The target was a type II toxin-antitoxin system RelE/ParE family toxin from unclassified Aureispira.

Target sequence: MAKVTVKYSTRALNDLEEIEEYYNQYPSSKQMGQIFQQVEGLKVQPLRGRPIPELKDDKNIRHVNAGNYRVIYHVIAEYLLMILRVFHVRRQLNPNDDLDFNN

Starting minibinder sequence: SEAFRELFKRAIFAFKKYLEGGVEMEKIRLRVTKKNEDLIRFLADIMGEDLEIDDDDEDEGDEDAEIEVSIKVPKEEAEAFKKGVELLNRE

Backbone model:
């Protein structure tokens, strides 16, 4: 019945908006589609990403790469994922500043 | 897809503005081609809303067949979402 549910944090949505605005000027870009595809894949295999190295002790905060971006997500339960952030792969992640598990 | 990009921006704007601002929500019915069902589901996920699917009387196997879905959107955005989906169906 219930499939894996994916929710987006407010900060993740702001990230996606910035990405869309950037690639609006590059109409042949596949970047938004790559993000969509990776998130859909997480509904099938929630643990396919790797724990983020910035939080060594938390195996439930994971990431996958989607083109030029890291999709940072939280495995809250077997059937519930929260997309926390979508960062450019070259950006350094500061867990204390960039992650907020309360939305 | 230009229609999808517009819907995407509206979905993000709706979530950010209306969930934070206490805006009235309206449940709307949309007719969506089956080839676009996944895209509409993605938009629903972005808005944090449930997508209800009504599979009445469909000869399924036809990509151009339309399904009826229901989703809550901000009341003042209802017509824009309906029009955006109509444009998406034509792509």
């Amino acid at each position: 019945m219930a499939k894996v549910t994916v929710k987006y944090s407010t900060r993740a949505l702001n990230d996606l908006e910035e990405i869309e605005e950037y690639y609006n000027q590059y109409p042949s870009s596949k970047q938004m589609g790559q993000i969509f595809q990776q998130v859909e894949g997480l509904k099938v295999q929630p643990l396919r990403g790797r724990p983020i190295p910035e939080l060594k002790d938390d195996k439930n905060i994971r990431h996958v790469n989607a083109g030029n971006y890291r999709v940072i997500y939280h495995v809250i339960a077997e059937y519930l994922l929260m997309i926390l952030r979508v960062f450019h792969v070259r950006r350094q992640l500061n867990p204390n500043d960039d992650l907020d598990f309360n939305n | 897809s230009e229609a999808f990009r517009e819907l995407f921006k509206r979905a993000i704007f709706a979530f950010k503005k209306y969930l934070e601002g206490g805006v009235e929500m309206e449940k709307i019915r949309l007719r969506v081609t089956k080839k676009n069902e996944d895209l509409i589901r993605f938009l629903a996920d972005i808005m944090g809303e449930d997508l209800e699917i009504d599979d009445d009387d469909e000869d399924e196997g036809d990509e151009d067949a339309e399904i009826e879905v229901s989703i809550k959107v901000p009341k003042e955005e209802a017509e824009a979402f309906k029009k955006g989906v109509e444009l998406l169906n034509r792509e």

All structures and binding effects here were computed rather than measured, so experiments might show otherwise.

## Mutant 1: I46Q

I46, in the binder's second helix, lay against target Y8 and L13. Replacing it with glutamine left predicted affinity about the same. Q46 kept the Y8 contact but lost L13, while binder F42 reached target L13 and L16, and binder F8 reached target F36. These gains may have offset the loss. The starting design remained the incumbent, the best design so far.

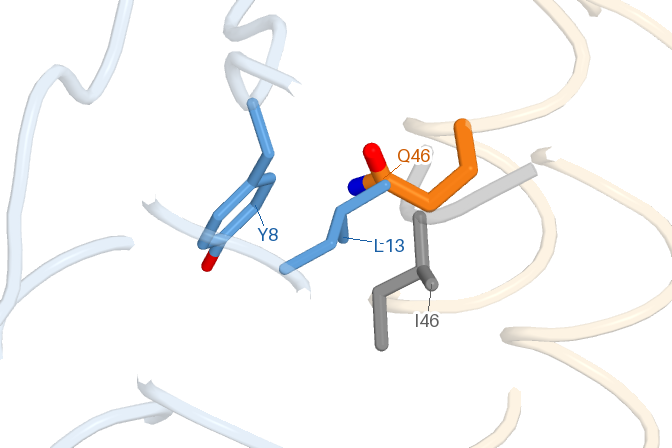
I46Q beside target Y8 and L13, with the old side chain gray, the new one orange and target residues blue. These views use one predicted model apiece and draw its polar contacts as dashes; the description keeps to bonds found in a majority of the models.

## Mutant 2: R41Y

Tyrosine replaced binder R41, a helix 2 residue with no persistent target contact. The modelled interaction was essentially unchanged, and the substitution was not kept. Y41 met target F36, and binder F42 met target M32, so extra hydrophobic contact did not by itself bring an advantage.

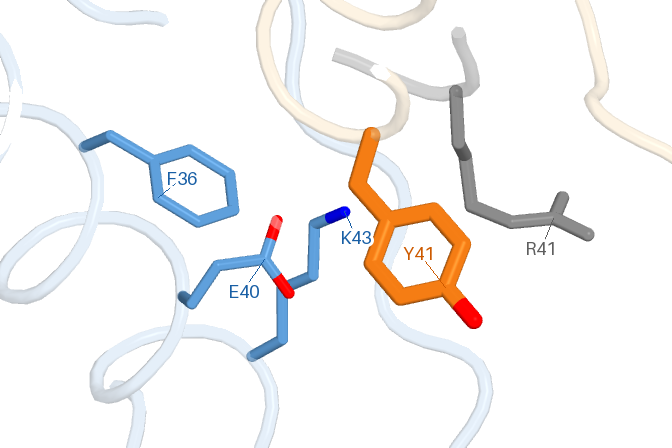
R41Y with target F36, E40 and K43.

## Mutant 3: K9R

K9, in binder helix 1, rested against target E20 and was changed to arginine. The substitution was predicted to boost binding, and this mutant became the incumbent. R9 touched the same glutamate. Both residues are positive, but arginine's broad guanidinium group may have been better able to engage the carboxylate.

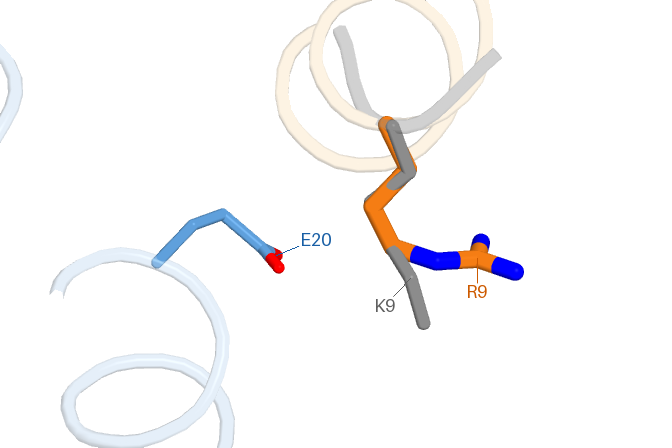
K9R beside target E20.

## Mutant 4: L39F

Binder L39, which contacted target F36 from helix 2, became phenylalanine. Predicted affinity was higher, and L39F joined K9R in the incumbent. F39 stayed against F36, and binder F4 gained contacts with target G33 and F36, although binder F8 lost target E20 and binder I46 lost target L13. The larger side chain probably helped complete a hydrophobic cluster around F36.

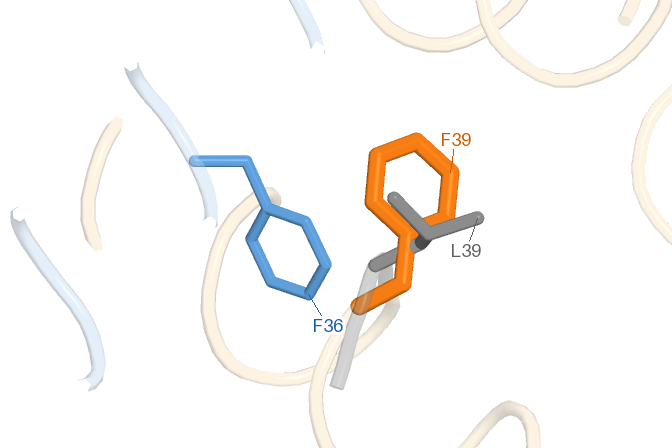
L39F beside target F36.

## Mutant 5: F42W

F42, another helix 2 residue touching target F36, was enlarged to tryptophan. This was predicted to destabilize the complex, so F42 stayed. W42 retained F36 and donated a hydrogen bond to target Y8, and binder F8 regained target E20. The contacts did not explain the decline, though the bulkier ring may have fitted poorly.

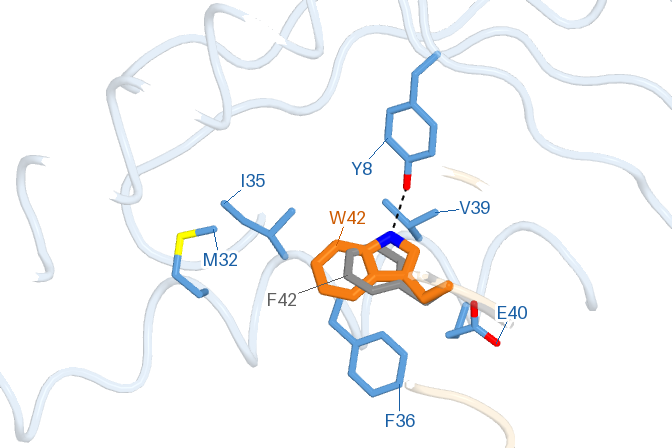
F42W among target Y8, M32, I35, F36, V39 and E40.

## Mutant 6: F39M

Methionine took the place of binder F39 against target F36. Predicted affinity hardly moved, and the incumbent stood. M39 preserved the F36 contact, while binder F4 lost target G33. An aromatic ring therefore seemed optional here, perhaps because a long, flexible nonpolar chain could cover the same surface.

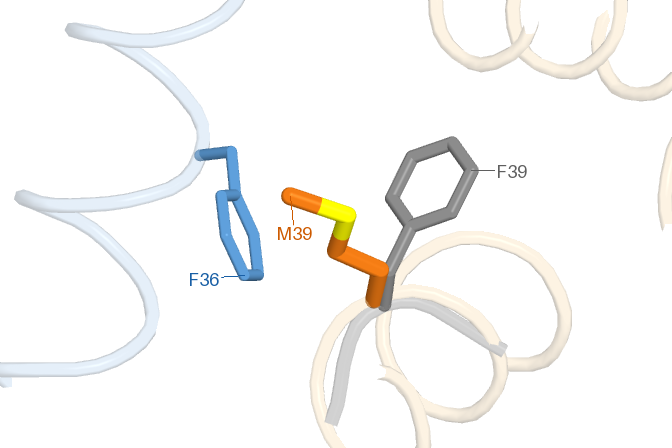
F39M beside target F36.

## Mutant 7: K16R, R41E and I46F

In the incumbent, binder K16 formed a hydrogen bond with target N14 and a salt bridge with target E17. Binder R41 sat near the like charge of target K3, and binder I46 touched target Y8. When they became arginine, glutamate and phenylalanine, respectively, the modelled interaction got much weaker. The discarded mutant could not be placed reliably on the target, and no single substitution could be blamed.

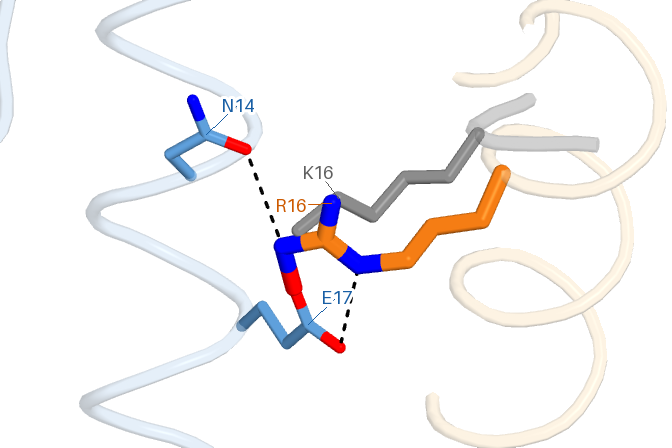
K16R with target N14 and E17.

## Mutant 8: R9Q, D38E and F42L

R9Q removed an arginine that, in the incumbent, made a salt bridge to target E20 and a hydrogen bond to target N24. D38E lengthened an acidic helix 2 residue near target E40, and F42L shrank a partner of target F36. Together they were predicted to diminish binding sharply, and none was kept. The binding arrangement became uncertain. Lost charge pairing, greater repulsion and poorer packing were all plausible causes.

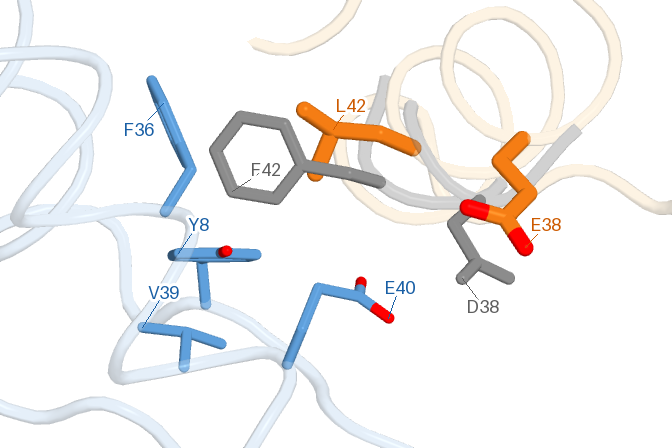
F42L and D38E with target Y8, F36, V39 and E40.

## Mutant 9: I40V

Binder I40, in helix 2 but without lasting target contact, was shortened to valine. The complex was predicted to be about as stable as before, and I40 was retained. V40 also stayed clear of the target, which probably explained why the missing carbon mattered little.

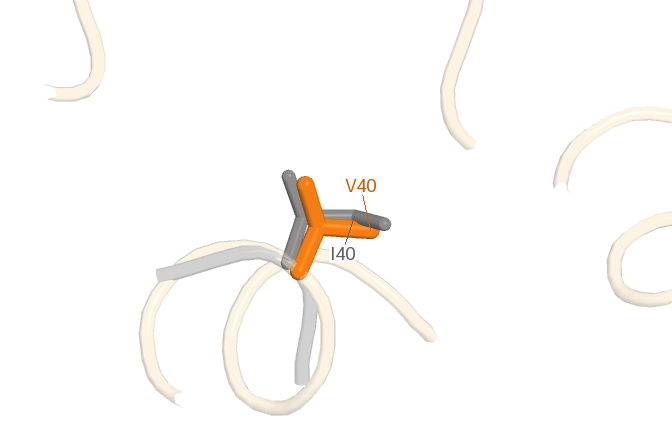
I40V, with no target residue near enough to be drawn.

## Mutant 10: F4Y, R5W and K16R

All of these substitutions fell in binder helix 1. F4 lay against target M32, G33 and F36; R5 hydrogen-bonded to the target backbone at Y23, Y26, P27 and S29; and K16 engaged target N14 and E17. Predicted affinity was lower, and the incumbent stayed.

Y4 kept M32 and hydrogen-bonded to the G33 backbone but lost F36. W5 exchanged the backbone bonds for packing against target E20, Y23 and M32, while R16 preserved lysine's polar interactions. Losing the R5 bonds was a plausible cost, although this mutant did not isolate it.

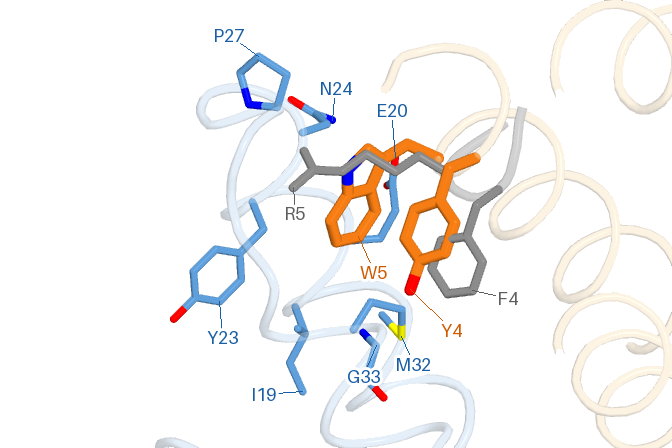
R5W and F4Y with target I19, E20, Y23, N24, P27, M32 and G33.

## Mutant 11: F39I

Binder F39, next to target F36, was changed to isoleucine. The modelled interaction got weaker, and the substitution was dropped. I39 made no consistent target contact, the binder shifted, and its F4 lost target M32, G33 and F36, though some contacts formed elsewhere. Since phenylalanine and methionine served about equally and leucine less well, the position probably needed more reach than the branched side chains offered.

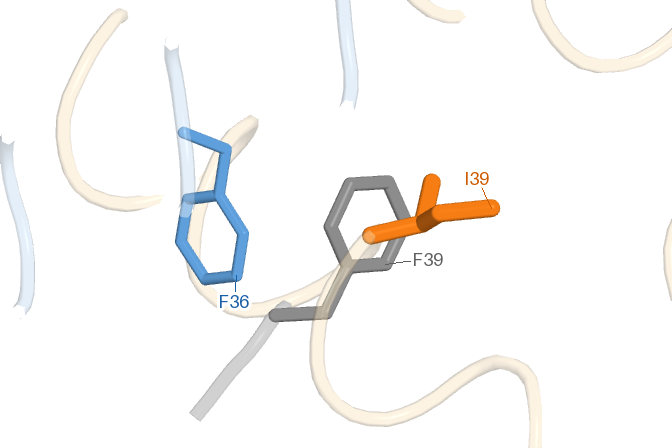
F39I beside target F36.

## Mutant 12: R5Y

Tyrosine replaced binder R5, which touched target P27 and bonded to the backbone of that residue and its neighbors. The substitution was predicted to diminish binding and was not carried forward. Y5 kept only the backbone bond to target S29 and leaned on target M32, while binder F4 lost target G33. Arginine can donate hydrogen bonds to several carbonyls at once, a role that aromatic side chains apparently could not fill.

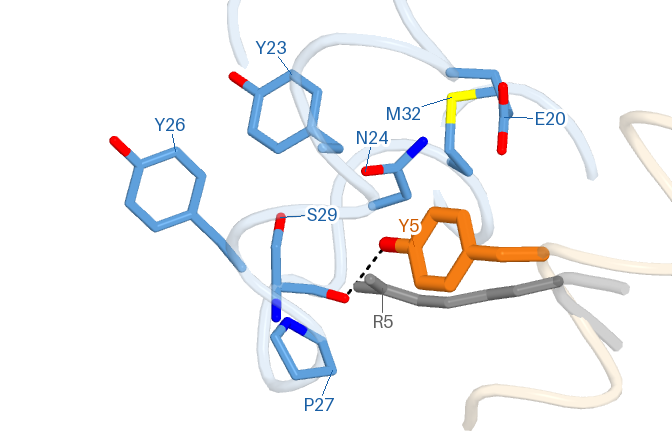
R5Y with target E20, Y23, N24, Y26, P27, S29 and M32.

## Mutant 13: F4L, K16P and L19K

In binder helix 1, F4L altered the partner of target M32, G33 and F36, K16P removed the lysine bonded to target N14 and E17, and L19K put a charge where leucine touched target T10. Predicted affinity was nevertheless similar, and the incumbent was unchanged.

The binder shifted, bringing L4 to target E20 and leaving P16 and K19 without stable partners. Binder S1, R5 and F8 gained contacts with target N24, E20 and E17, respectively. The rearrangement may have compensated for the losses, so it was weak evidence that proline, usually a helix breaker, suited the original arrangement.

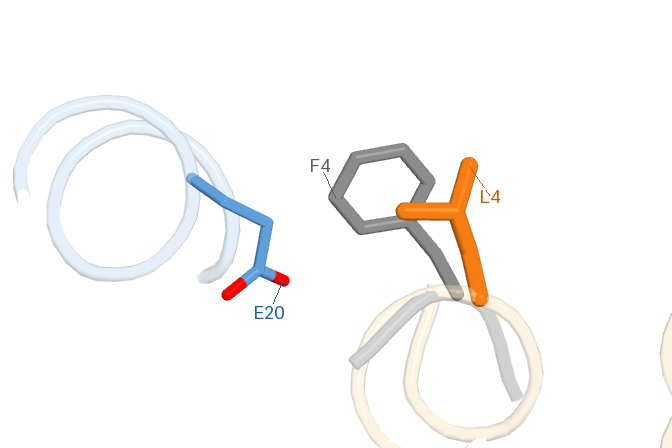
F4L near target E20, with the old binder laid onto the new pose.

## Mutant 14: R9K

Binder R9, the partner of target E20 and N24, was returned to lysine. The reversal was predicted to destabilize the complex, so arginine stayed. K9 only grazed E20, and among other changes binder R5 lost its bond to the target Y23 backbone. In agreement with mutant 3, positive charge alone seemed insufficient without arginine's reach and hydrogen bonding.

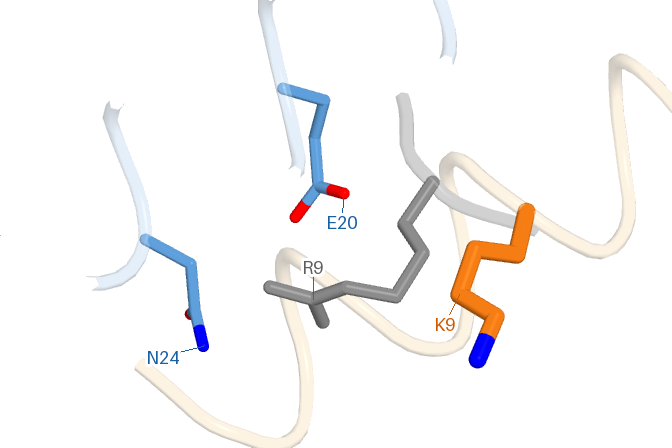
R9K with target E20 and N24.

## Mutant 15: F42M

Binder F42, against target F36, became methionine. Predicted affinity was lower, and the mutant was set aside. M42 still touched F36, but other contacts were reshuffled, with binder F4 losing target G33 and binder R9 no longer lying against target E20. As both tryptophan and methionine fell short, phenylalanine's size and flat shape probably suited this site.

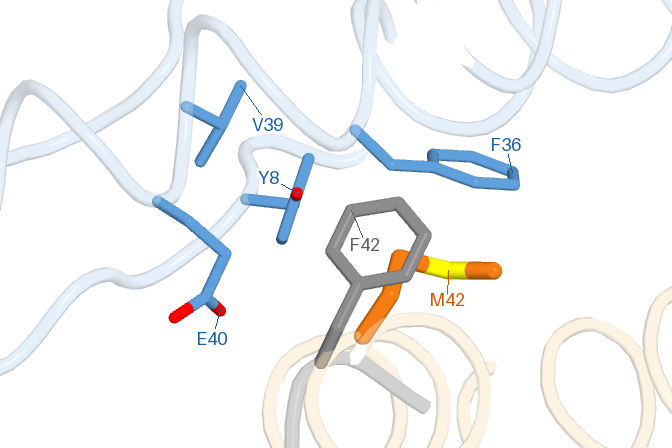
F42M with target Y8, F36, V39 and E40.

## Mutant 16: F8V, F15L and D38L

In helix 1, F8V shortened a residue touching target L16 and M32, and F15L one touching target L13. D38L removed a negative charge near target E40. The combination was predicted to destabilize the complex greatly and was rejected. No dependable binding geometry emerged. Lost hydrophobic bulk may have outweighed any relief of repulsion, but the effects could not be separated.

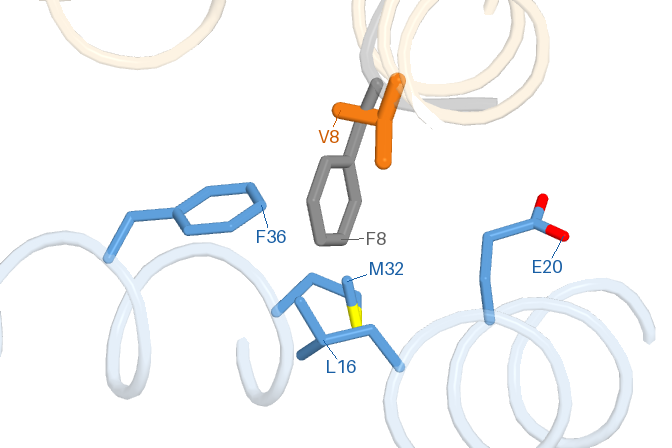
F8V with target L16, E20, M32 and F36.

## Mutant 17: F4W, F8N and I46L

F4W enlarged the binder ring beside target M32, G33 and F36. F8N made the partner of target L16 and M32 polar, and I46L reshaped the partner of target Y8. Predicted affinity was far lower, and the incumbent held. Again the binder's placement was too uncertain to interpret. Both this mutant and the previous one lacked F8, which suggested, without proving, that its ring mattered.

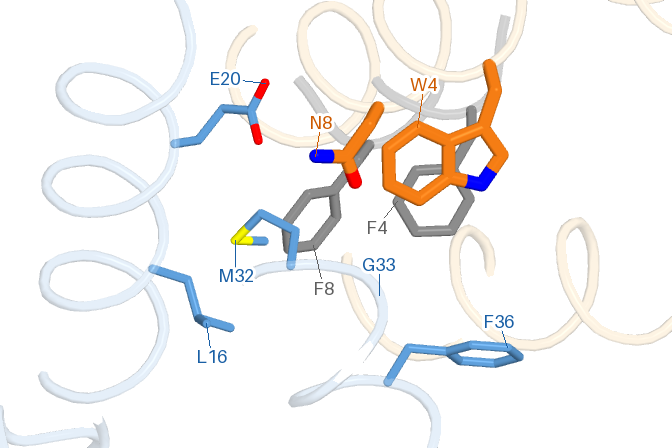
F4W and F8N with target L16, E20, M32, G33 and F36.

## Mutant 18: F15G, E60P and A78V

F15G removed the helix 1 side chain that touched target L13. E60P, in a binder loop, and A78V, in helix 3, changed residues with no sustained target contact. The modelled interaction got much stronger, and all three substitutions entered the incumbent.

G15 scarcely reached L13, but binder K16 and L19 now settled against it. P60 and V78 remained off the interface. Removing the ring may have let helix 1 sit closer, while proline could have stiffened the loop and valine improved internal packing. No mutant distinguished these possibilities.

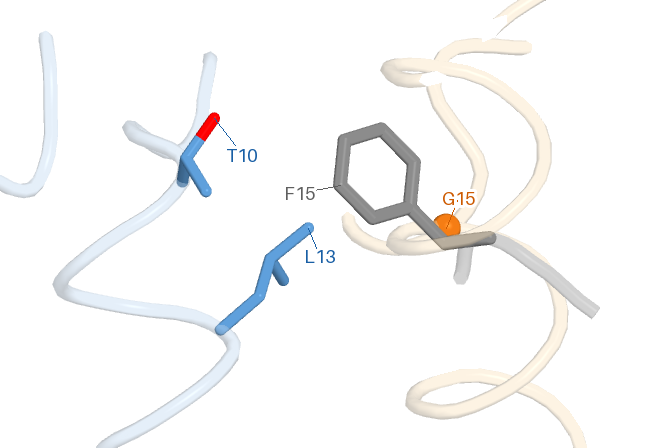
F15G with target T10 and L13.

## The resulting design

The best design was mutant 18, which carried K9R, F15G, L39F, E60P and A78V and had far higher predicted affinity than the start.

Final sequence: SEAFRELFRRAIFAGKKYLEGGVEMEKIRLRVTKKNEDFIRFLADIMGEDLEIDDDDEDPGDEDAEIEVSIKVPKEEVEAFKKGVELLNRE

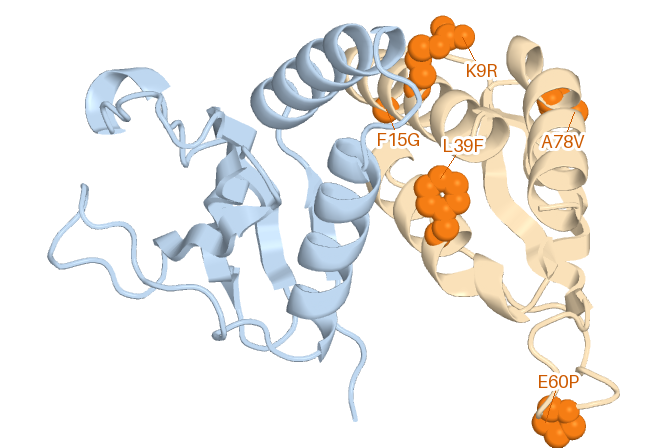
The final complex, with the target pale blue, the binder pale orange and side chains that differ from the start as orange spheres.

The predictions favored a hydrophobic cluster around target F36, built from binder F4, a long nonpolar residue at 39 (phenylalanine or methionine) and phenylalanine at 42. Binder F8, I12, L19 and I46 extended this surface over target M32, L16, L13 and Y8, respectively. Around it, the predictions favored arginine at binder position 5, near target P27, and at 9, against target E20. Binder K16 and D45 formed salt bridges with target E17 and K43, though neither was tested alone. Glycine at 15 was favored in company with P60 and V78.

The changes to avoid in the binder, by these predictions, were tyrosine at 5, lysine at 9, leucine or isoleucine at 39, and tryptophan or methionine at 42. Replacing F8 with a small or polar residue also looked risky, although that evidence came only from combined substitutions.